# An antibody Fv against a Roseibacillus DUF2007 domain-containing protein

The target was the DUF2007 domain-containing protein from Roseibacillus: MKELFRHHDHAKVGLLESILTEAGIEIFLRNRNLTMSGLSEIPIPEFYPAICVVNEEDEERALQIVSTFLEDEKRPLGEDWTCPSCKESVPDSMSECWNCQTAAEPVG

The starting Fv, numbered sequentially along each chain, was: VH: EVQLVESGGGLVQPGGSLRLSCAASGFTHRVPMMHWVRQAPGKGLEWVASILLGPGDTYYADSVKGRFTISADTSKNTAYLQMNSLRAEDTAVYYCARHGHYNKIYWGQGTLVTVSS VL: DIQMTQSPSSLSASVGDRVTITCRASQRVYSDNGFAWYQQKPGKAPKLLIYSASSLASGVPSRFSGSRSGTDFTLTISSLQPEDFATYYCQQVHRDGTRTFGQGTKVEIK

In silico complex, binder last:
């Protein structure tokens, strides 16, 4: 297996997981349970969630998808928002809290 | 509030054309992938087409390949399905769907396409 | 196209029963990642229940579970509830990026 992507941001890893799966690419997630337990507070990259491609024949296509996604993300984003339910800081790109799934409050 | 709204359905004769639209609203992020799924009256679900917005890759069911074209305008968060050479068996409710974070999938209400003489 | 065949096509069961639905691929399924179970109630859009063959979607009750053995995928409802009356569909994303739904299994409550 080849590691494609590693990041402390669960929402980013989760979105890439969806994109790769929908493109028919077999992947494996490392450290999913560690980050779901709150270990994302520890700034140690070995504990970050990681996406691996299982089959070598998919590596080039998978890297292209990840690269395109990362290029697209360089556009400016709005500010993070605070979940009204659990008080977690949530990226602007998310319409629901990653921790408790509470919907973002409408932007006034 | 996250919403997907399909439009463009209606009655059309065999051999005719329709263009369906799926407008996404309430999302604060780009739409990475959009899908069209149809359901004939009293029948099961059938996937029709998908588009991966970043690379632009498109995918089609064999039953529609060569006749239907999926496209998107990422600046408007809108996907389209151009349906040409319509047949009676294309009669169905057409749903659009899109991914969010954490493998969440949002669906529209559906739009009815009826192909009959 | 790869065919996904569900069995049974319909069933009737009582509240509290254990219900099992099987989905078989006509050829080797590329991975668990692209396999999902959906629930659809009359007049409504489908709802995701299980993704990646065995992962429970957000907000789905724990009485639902999924598993895989070879080309057979299984949805289990451990204790059927009245709100579980619905039609259930499997879906597989294939290596070429195409998708196939099973034909559906209608679950009726006695």
């Amino acid at each position: 297996m080849k590691e494609l992507f590693r990041h402390h941001d669960h929402a980013k890893v989760g979105l890439l997981e969806s994109i790769l799966t929908e493109a028919g690419i077999e992947i494996f997630l490392r450290n999913r349970n560690l980050t779901m337990s709150g270990l994302s507070e520890i700034p140690i990259p070995e504990f970050y969630p990681a996406i691996c491609v299982v089959n070598e024949e998919d590596e080039e296509r998978a890297l292209q998808i990840v690269s395109t996604f990362l290029e697209d993300e360089k556009r400016p984003l709005g500010e993070d928002w605070t979940c009204p339910s659990c008080k977690e800081s949530v990226p602007d790109s998310m319409s629901e809290c990653w921790n408790c799934q509470t919907a973002a409050e409408p932007v006034g | 509030e996250v919403q997907l709204v399909e439009s463009g359905g209606g009655l059309v004769q065999p051999g005719g054309s329709l263009r369906l639209s799926c407008a996404a609203s309430g999302f604060t992020h780009r739409v990475p992938m959009m899908h069209w799924v149809r359901q004939a009256p009293g029948k099961g679900l059938e996937w029709v087409a998908s588009i991966l917005l970043g690379p632009g890759d498109t995918y089609y069911a064999d039953s529609v390949k060569g006749r239907f074209t999926i496209s998107a305008d990422t600046s408007k968060n809108t996907a389209y399905l151009q349906m040409n050479s319509l047949r009676a068996e294309d009669t169905a409710v057409y749903y659009c769907a899109r991914h969010g974070h954490y493998n969440k999938i949002y669906w529209g209400q559906g739009t009815l396409v009826t192909v009959s003489s | 196209d790869i065919q996904m065949t569900q069995s049974p096509s319909s069933l009737s069961a009582s509240v509290g029963d254990r219900v099992t639905i099987t989905c078989r691929a006509s050829q080797r399924v590329y991975s668990d990642n692209g396999f999902a179970w959906y629930q659809q109630k009359p007049g409504k859009a489908p709802k995701l229940l299980i993704y990646s063959a065995s992962s429970l979607a957000s907000g789905v009750p724990s009485r639902f579970s999924g598993s895989r053995s070879g080309t057979d995928f299984t949805l289990t409802i451990s204790s059927l509830q009245p709100e579980d009356f619905a039609t259930y569909y499997c879906q597989q994303v294939h290596r070429d990026g195409t998708r196939t739904f099973g034909q559906g299994t209608k679950v009726e409550i006695k």

All structures and binding changes described here were computed, and none was checked by experiment.

## The CDR loops and neighboring framework

The first design combined heavy-chain Lys104Tyr + light-chain Tyr30Ala, in CDR-H3 and CDR-L1. The starting Fv had no reliable pose, so neither old residue had assignable contacts. Predicted binding was unchanged, and the start remained the incumbent, the best design so far.

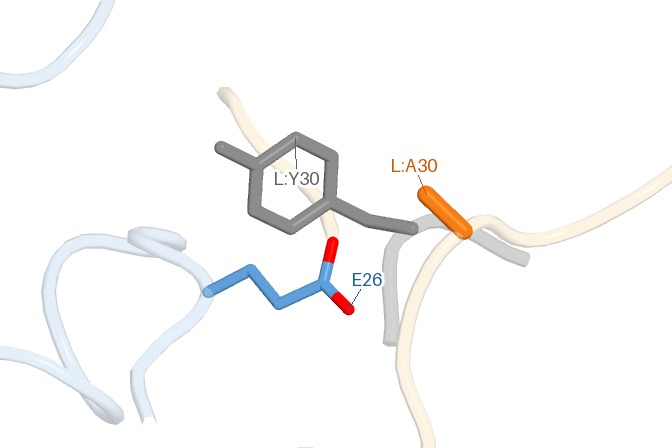
Light-chain Tyr30Ala with target Glu26, the old binder overlaid on the new pose (old side chain gray, new orange, target blue). Dashes in these pictures mark polar contacts in a single prediction; the text counts only contacts that most of the models share.

Light-chain Tyr51Arg + Ser58Arg added positive charge to the framework and CDR-L2. Predicted binding stayed level, and the pose remained uncertain.

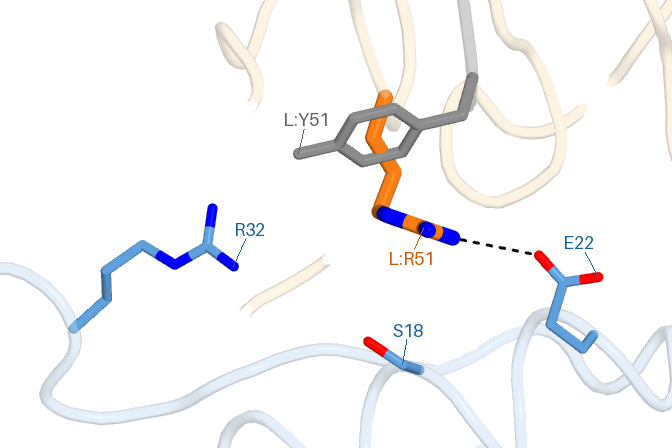
Light-chain Tyr51Arg with target Ser18, Glu22 and Arg32.

Heavy-chain Thr28Gly + His99Phe removed a CDR-H1 side chain and made CDR-H3 more hydrophobic. This too left predicted binding unchanged and the pose unresolved.

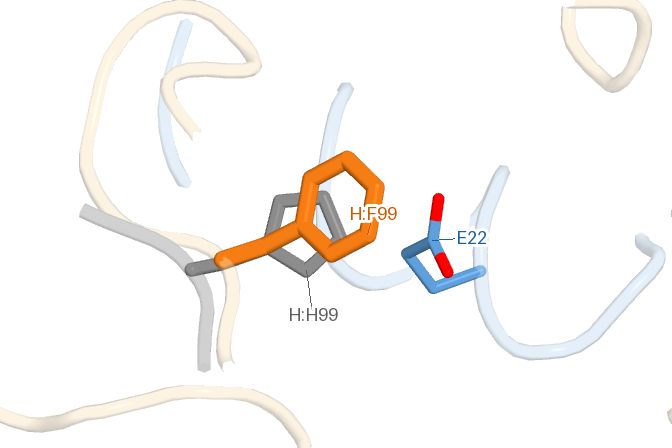
Heavy-chain His99Phe with target Glu22, the old binder overlaid on the new pose.

Heavy-chain Gly54Ser + light-chain Val93Ala altered CDR-H2 and CDR-L3. The design was predicted to bind more weakly, with no dependable pose to show why.

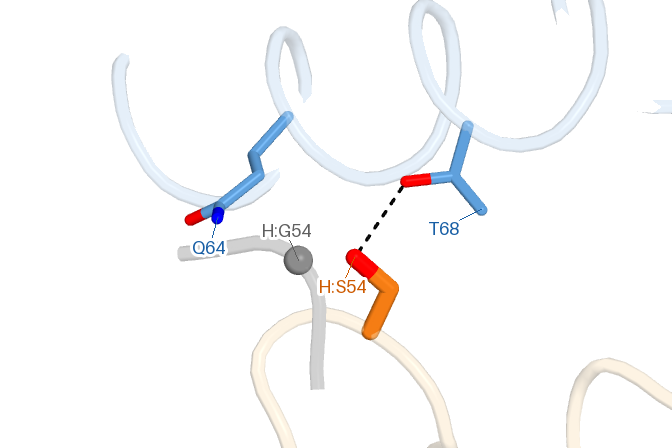
Heavy-chain Gly54Ser with target Gln64 and Thr68.

Heavy-chain His29Ser + Pro55Asp shortened a CDR-H1 side chain and put an acid in CDR-H2. Predicted binding was reduced, again without interpretable contacts.

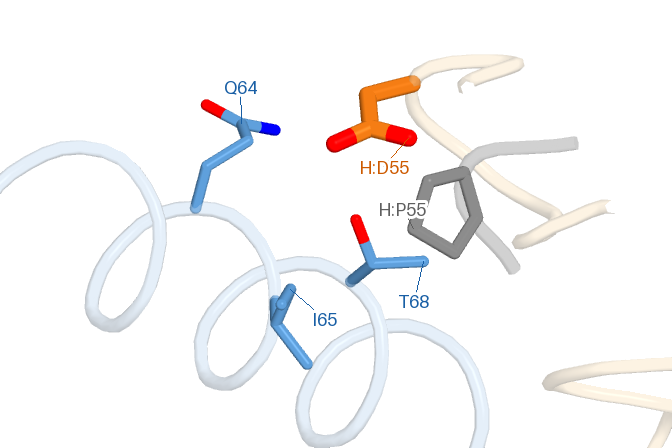
Heavy-chain Pro55Asp with target Gln64, Ile65 and Thr68.

The next design paired heavy-chain His29Ser + light-chain Arg95Lys, the latter in CDR-L3. It was also predicted to bind more weakly. Two losses sharing His29Ser suggested that the histidine mattered, although neither had a reliable pose or isolated that swap.

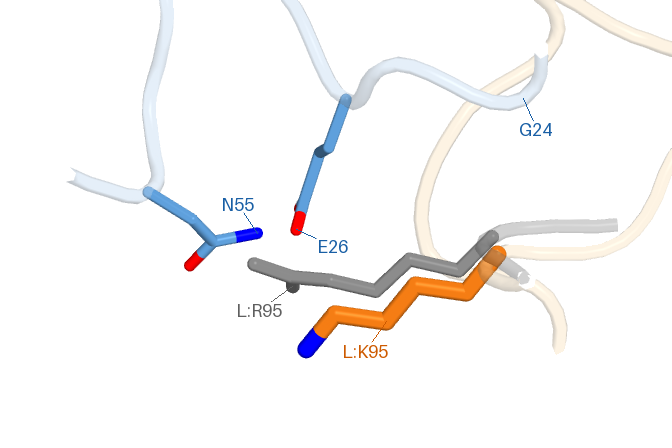
Light-chain Arg95Lys with target Gly24, Glu26 and Asn55, the old binder overlaid on the new pose.

Heavy-chain Leu52Lys + His99Asn made CDR-H2 and CDR-H3 more polar. Predicted binding was reduced, for reasons the unsettled pose could not reveal.

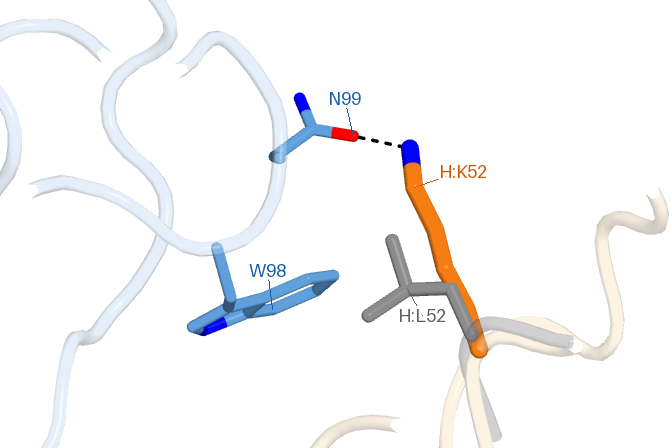
Heavy-chain Leu52Lys with target Trp98 and Asn99, the old binder overlaid on the new pose.

Heavy-chain Tyr106Leu + light-chain Tyr30Arg replaced aromatic rings in CDR-H3 and CDR-L1. Predicted binding was unchanged, and the starting Fv was still the incumbent.

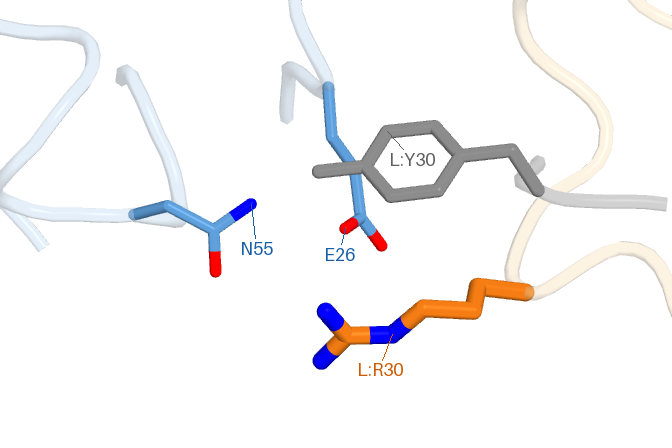
Light-chain Tyr30Arg with target Glu26 and Asn55, the old binder overlaid on the new pose.

## CDR-H1 and its neighbors

Heavy-chain Thr28Arg + Gly54Leu enlarged two residues with no established contacts. Predicted binding improved, and this design became the incumbent, now with a credible pose. Arg28 formed a salt bridge with target Asp92, made a backbone hydrogen bond to Ser95, and lay against Trp81, Met94 and Ser95. Leu54 rested on target Thr68. Arginine plausibly suited its site by combining a long packing surface with a charge opposite to Asp92, but neither swap was tested alone.

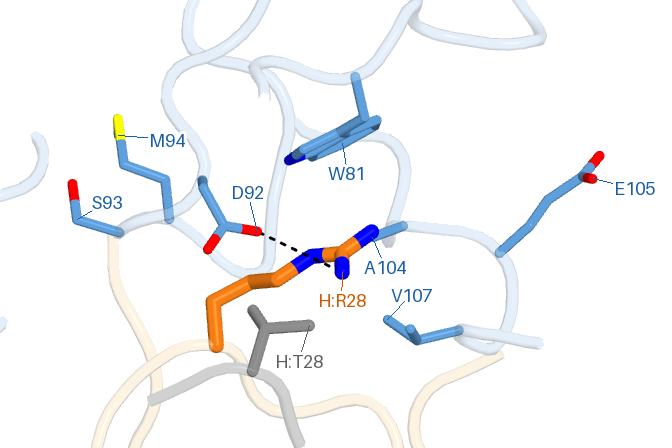
Heavy-chain Thr28Arg with target Trp81, Asp92, Ser93 and Met94.

Heavy-chain Arg30Asn + light-chain Gly97Ile came next. Arg30 had formed a salt bridge with target Asp72 while lying near the like-charged Arg75; Gly97, in CDR-L3, had only grazed target residues 22–24. Predicted binding was unchanged, so the incumbent stayed. Asn30 hydrogen-bonded to Asp72 and Ile97 touched Ala23, while CDR-H3 contacts shifted. Losing the salt bridge may have been offset by relieving the repulsion.

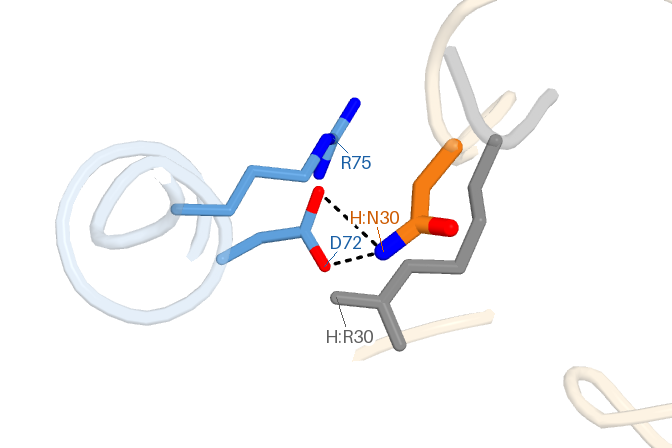
Heavy-chain Arg30Asn with target Asp72 and Arg75.

## The light chain around target residues 21–26

In CDR-L1, light-chain Ser31Gly + Gly34Leu replaced a serine resting on target Glu26 and a glycine brushing Thr21. Predicted binding held steady, and the pair was dropped. Gly31 made a backbone hydrogen bond to Glu26, and Leu34 covered Thr21 and Gly24. Lost packing, including that of light-chain Val93 on target Glu22, may have canceled these gains.

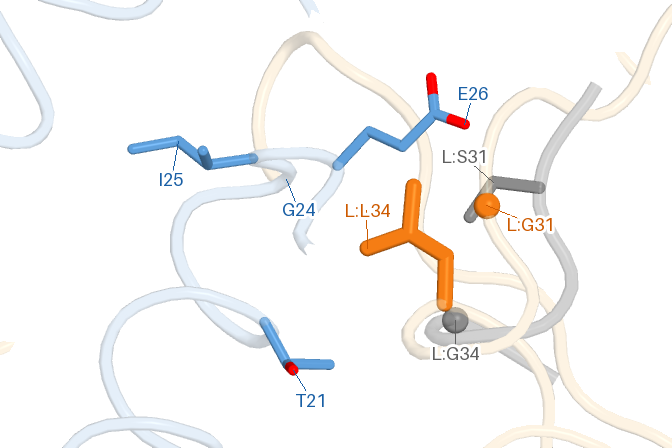
Light-chain Ser31Gly + Gly34Leu with target Thr21, Gly24, Ile25 and Glu26.

Light-chain Arg99Lys changed a CDR-L3 residue that formed a salt bridge with target Glu22 and hydrogen-bonded to its backbone. Predicted binding was greatly improved, making this design the incumbent. Lys99 kept both interactions and also packed against Glu22, while heavy-chain Tyr102 gained a backbone-to-backbone hydrogen bond with target Ala11. This lone swap could take the credit. Lysine's smaller charged tip probably fitted better than arginine's broad guanidinium group, perhaps letting CDR-H3 settle against the same helix.

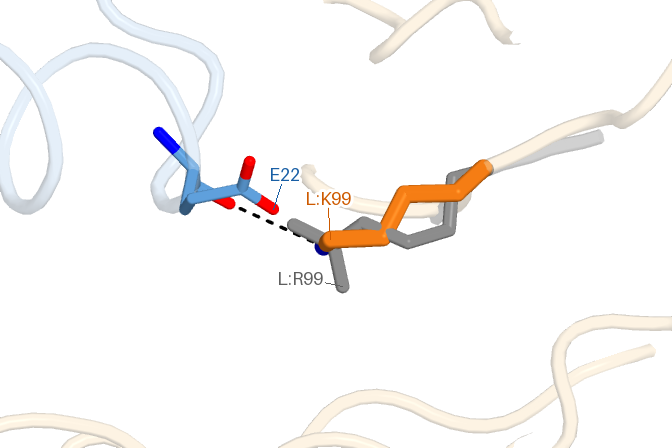
Light-chain Arg99Lys with target Glu22.

## CDR-H3 and the surrounding loops

Heavy-chain Gly100Glu + light-chain Ser55Ala changed CDR-H3 and CDR-L2 residues that only skimmed target Leu15 and Arg32, respectively. The design was predicted to bind more weakly and was discarded. Glu100 reached target Met94 and hydrogen-bonded to Ser95, while Ala55 made no lasting contact. However, heavy-chain Tyr102 lost its backbone bond to target Ala11, and Asn103 lost its hold on Gly14. A side chain in place of the flexible glycine may have displaced CDR-H3.

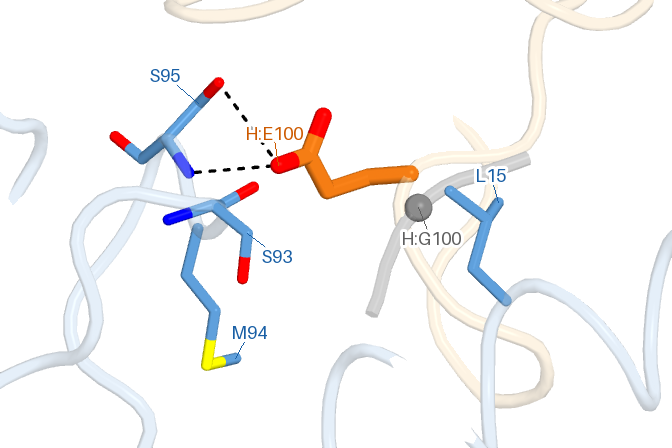
Heavy-chain Gly100Glu with target Leu15, Ser93, Met94 and Ser95.

Light-chain Ser31Gly was then tried alone, removing the side chain that lay on target Glu26. Predicted binding was unchanged, and the incumbent kept its serine. Gly31 again made a backbone hydrogen bond to Glu26, suggesting that this position could engage the target either way.

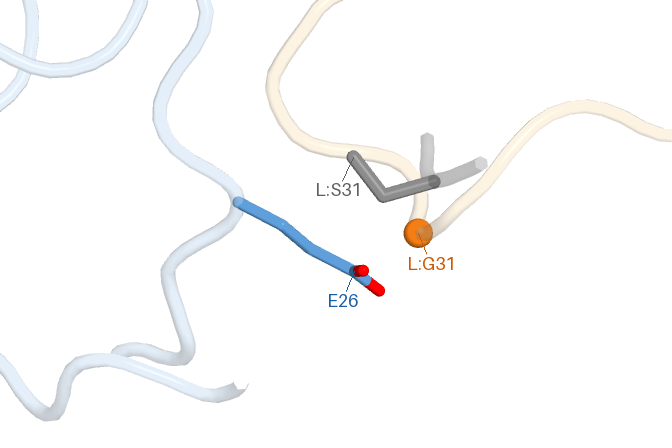
Light-chain Ser31Gly with target Glu26.

In heavy-chain Pro55His + light-chain Tyr30Leu, the proline had scarcely reached target Gln64, and the tyrosine had leaned on Glu26. Predicted binding did not move, so neither swap was kept. His55 packed against Gln64 and Ile65, and Leu30 retained the Glu26 contact. Together with the alanine and arginine designs, this suggested that light-chain position 30 did not need a ring.

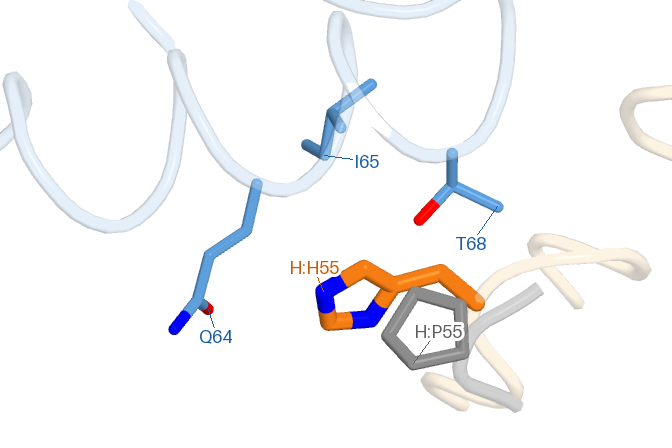
Heavy-chain Pro55His with target Gln64, Ile65 and Thr68.

Heavy-chain Asn103Leu + light-chain Arg95His altered two polar contacts. Asn103 had hydrogen-bonded to target Glu17 and the Gly14 backbone, and Arg95 had formed salt bridges with Glu57 and Asp58. Predicted binding was sharply reduced, and the incumbent stood. Leu103 made only glancing contact, His95 offered hydrogen bonds to Asp58 and the Gly24 backbone, and heavy-chain Tyr102 again lost its backbone bond to Ala11. Leucine's side chain cannot hydrogen-bond and histidine is mostly uncharged, so either swap could have contributed.

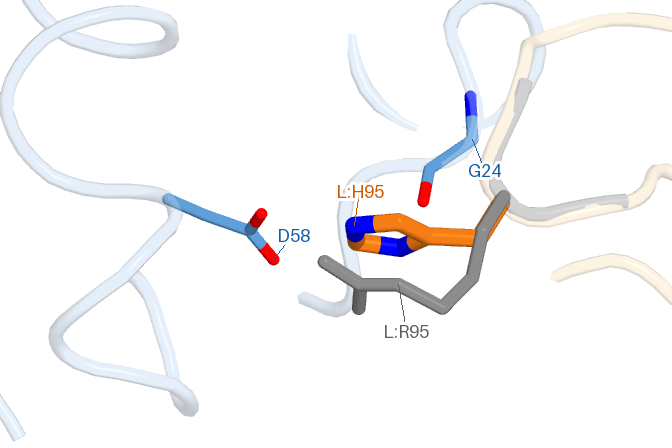
Light-chain Arg95His with target Gly24 and Asp58, the old binder overlaid on the new pose.

## CDR-H1, CDR-H2 and the target helices

Heavy-chain Pro32Asn + Leu54Gly replaced a proline packed against target Ile19 and the leucine on Thr68. The design was predicted to bind more tightly and became the incumbent. Asn32 only brushed Leu15 and Ile19, and Gly54 had no steady contact, but heavy-chain His29 now packed against target Leu15, Phe69 and Glu73. Removing the rigid proline may have let CDR-H1 reseat, though the two swaps were not separated. Leu54 proved dispensable here, hinting that Arg28 had driven the earlier gain.

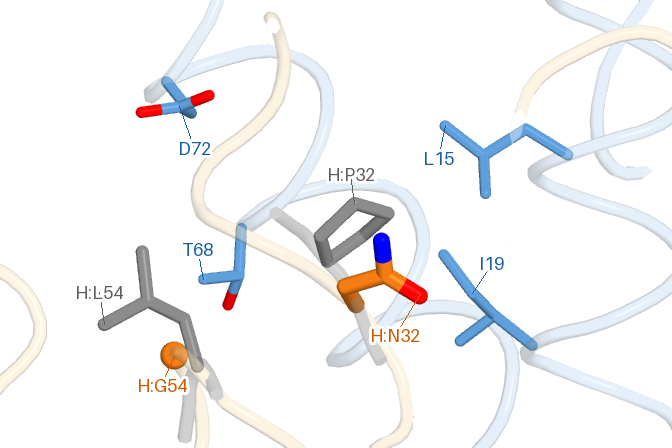
Heavy-chain Pro32Asn + Leu54Gly with target Leu15, Ile19, Thr68 and Asp72.

## The interface as a whole

That design was the best overall, carrying heavy-chain Thr28Arg + Pro32Asn + light-chain Arg99Lys, with heavy-chain position 54 back at glycine. It was predicted to bind far more tightly than the start, although its modelled interface was only moderately certain.

Its sequence was: VH: EVQLVESGGGLVQPGGSLRLSCAASGFRHRVNMMHWVRQAPGKGLEWVASILLGPGDTYYADSVKGRFTISADTSKNTAYLQMNSLRAEDTAVYYCARHGHYNKIYWGQGTLVTVSS VL: DIQMTQSPSSLSASVGDRVTITCRASQRVYSDNGFAWYQQKPGKAPKLLIYSASSLASGVPSRFSGSRSGTDFTLTISSLQPEDFATYYCQQVHRDGTKTFGQGTKVEIK

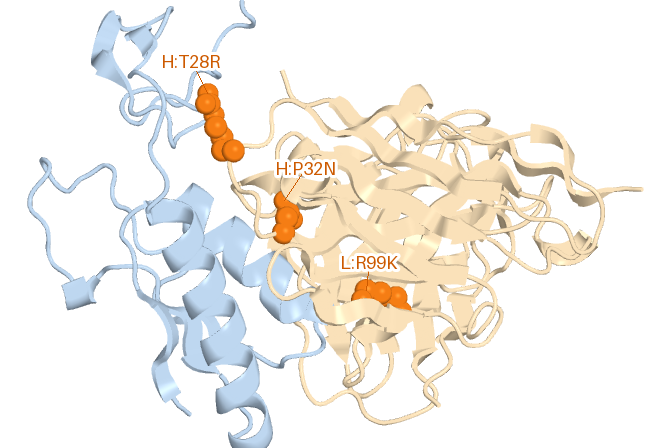
The whole final complex, with the target pale blue, the binder pale orange and side chains that differ from the start as orange spheres.

The predictions favored positive side chains facing the target's acids. The clearest case was light-chain Lys99 at Glu22, where lysine outperformed arginine. Heavy-chain Arg28 at Asp92 and light-chain Arg95 at Glu57 and Asp58 fitted the same pattern, on evidence from paired swaps only.

Along the target helix bearing Ala11, Gly14 and Glu17, the models favored an undisturbed heavy-chain CDR-H3, with glycine at 100, the Tyr102 backbone bonded to Ala11, and a small hydrogen-bonding side chain such as Asn103. In CDR-H1 they favored a ring such as His29 against target Leu15 and Phe69, possibly helped by asparagine in place of proline at 32.

The predictions argued against shrinking heavy-chain His29, crowding heavy-chain position 100, or giving up the polar contacts of heavy-chain Asn103 and light-chain Arg95. Extra bulk at light-chain positions 34 and 97 or heavy-chain position 55 added contacts but brought no predicted gain in the pairs tried.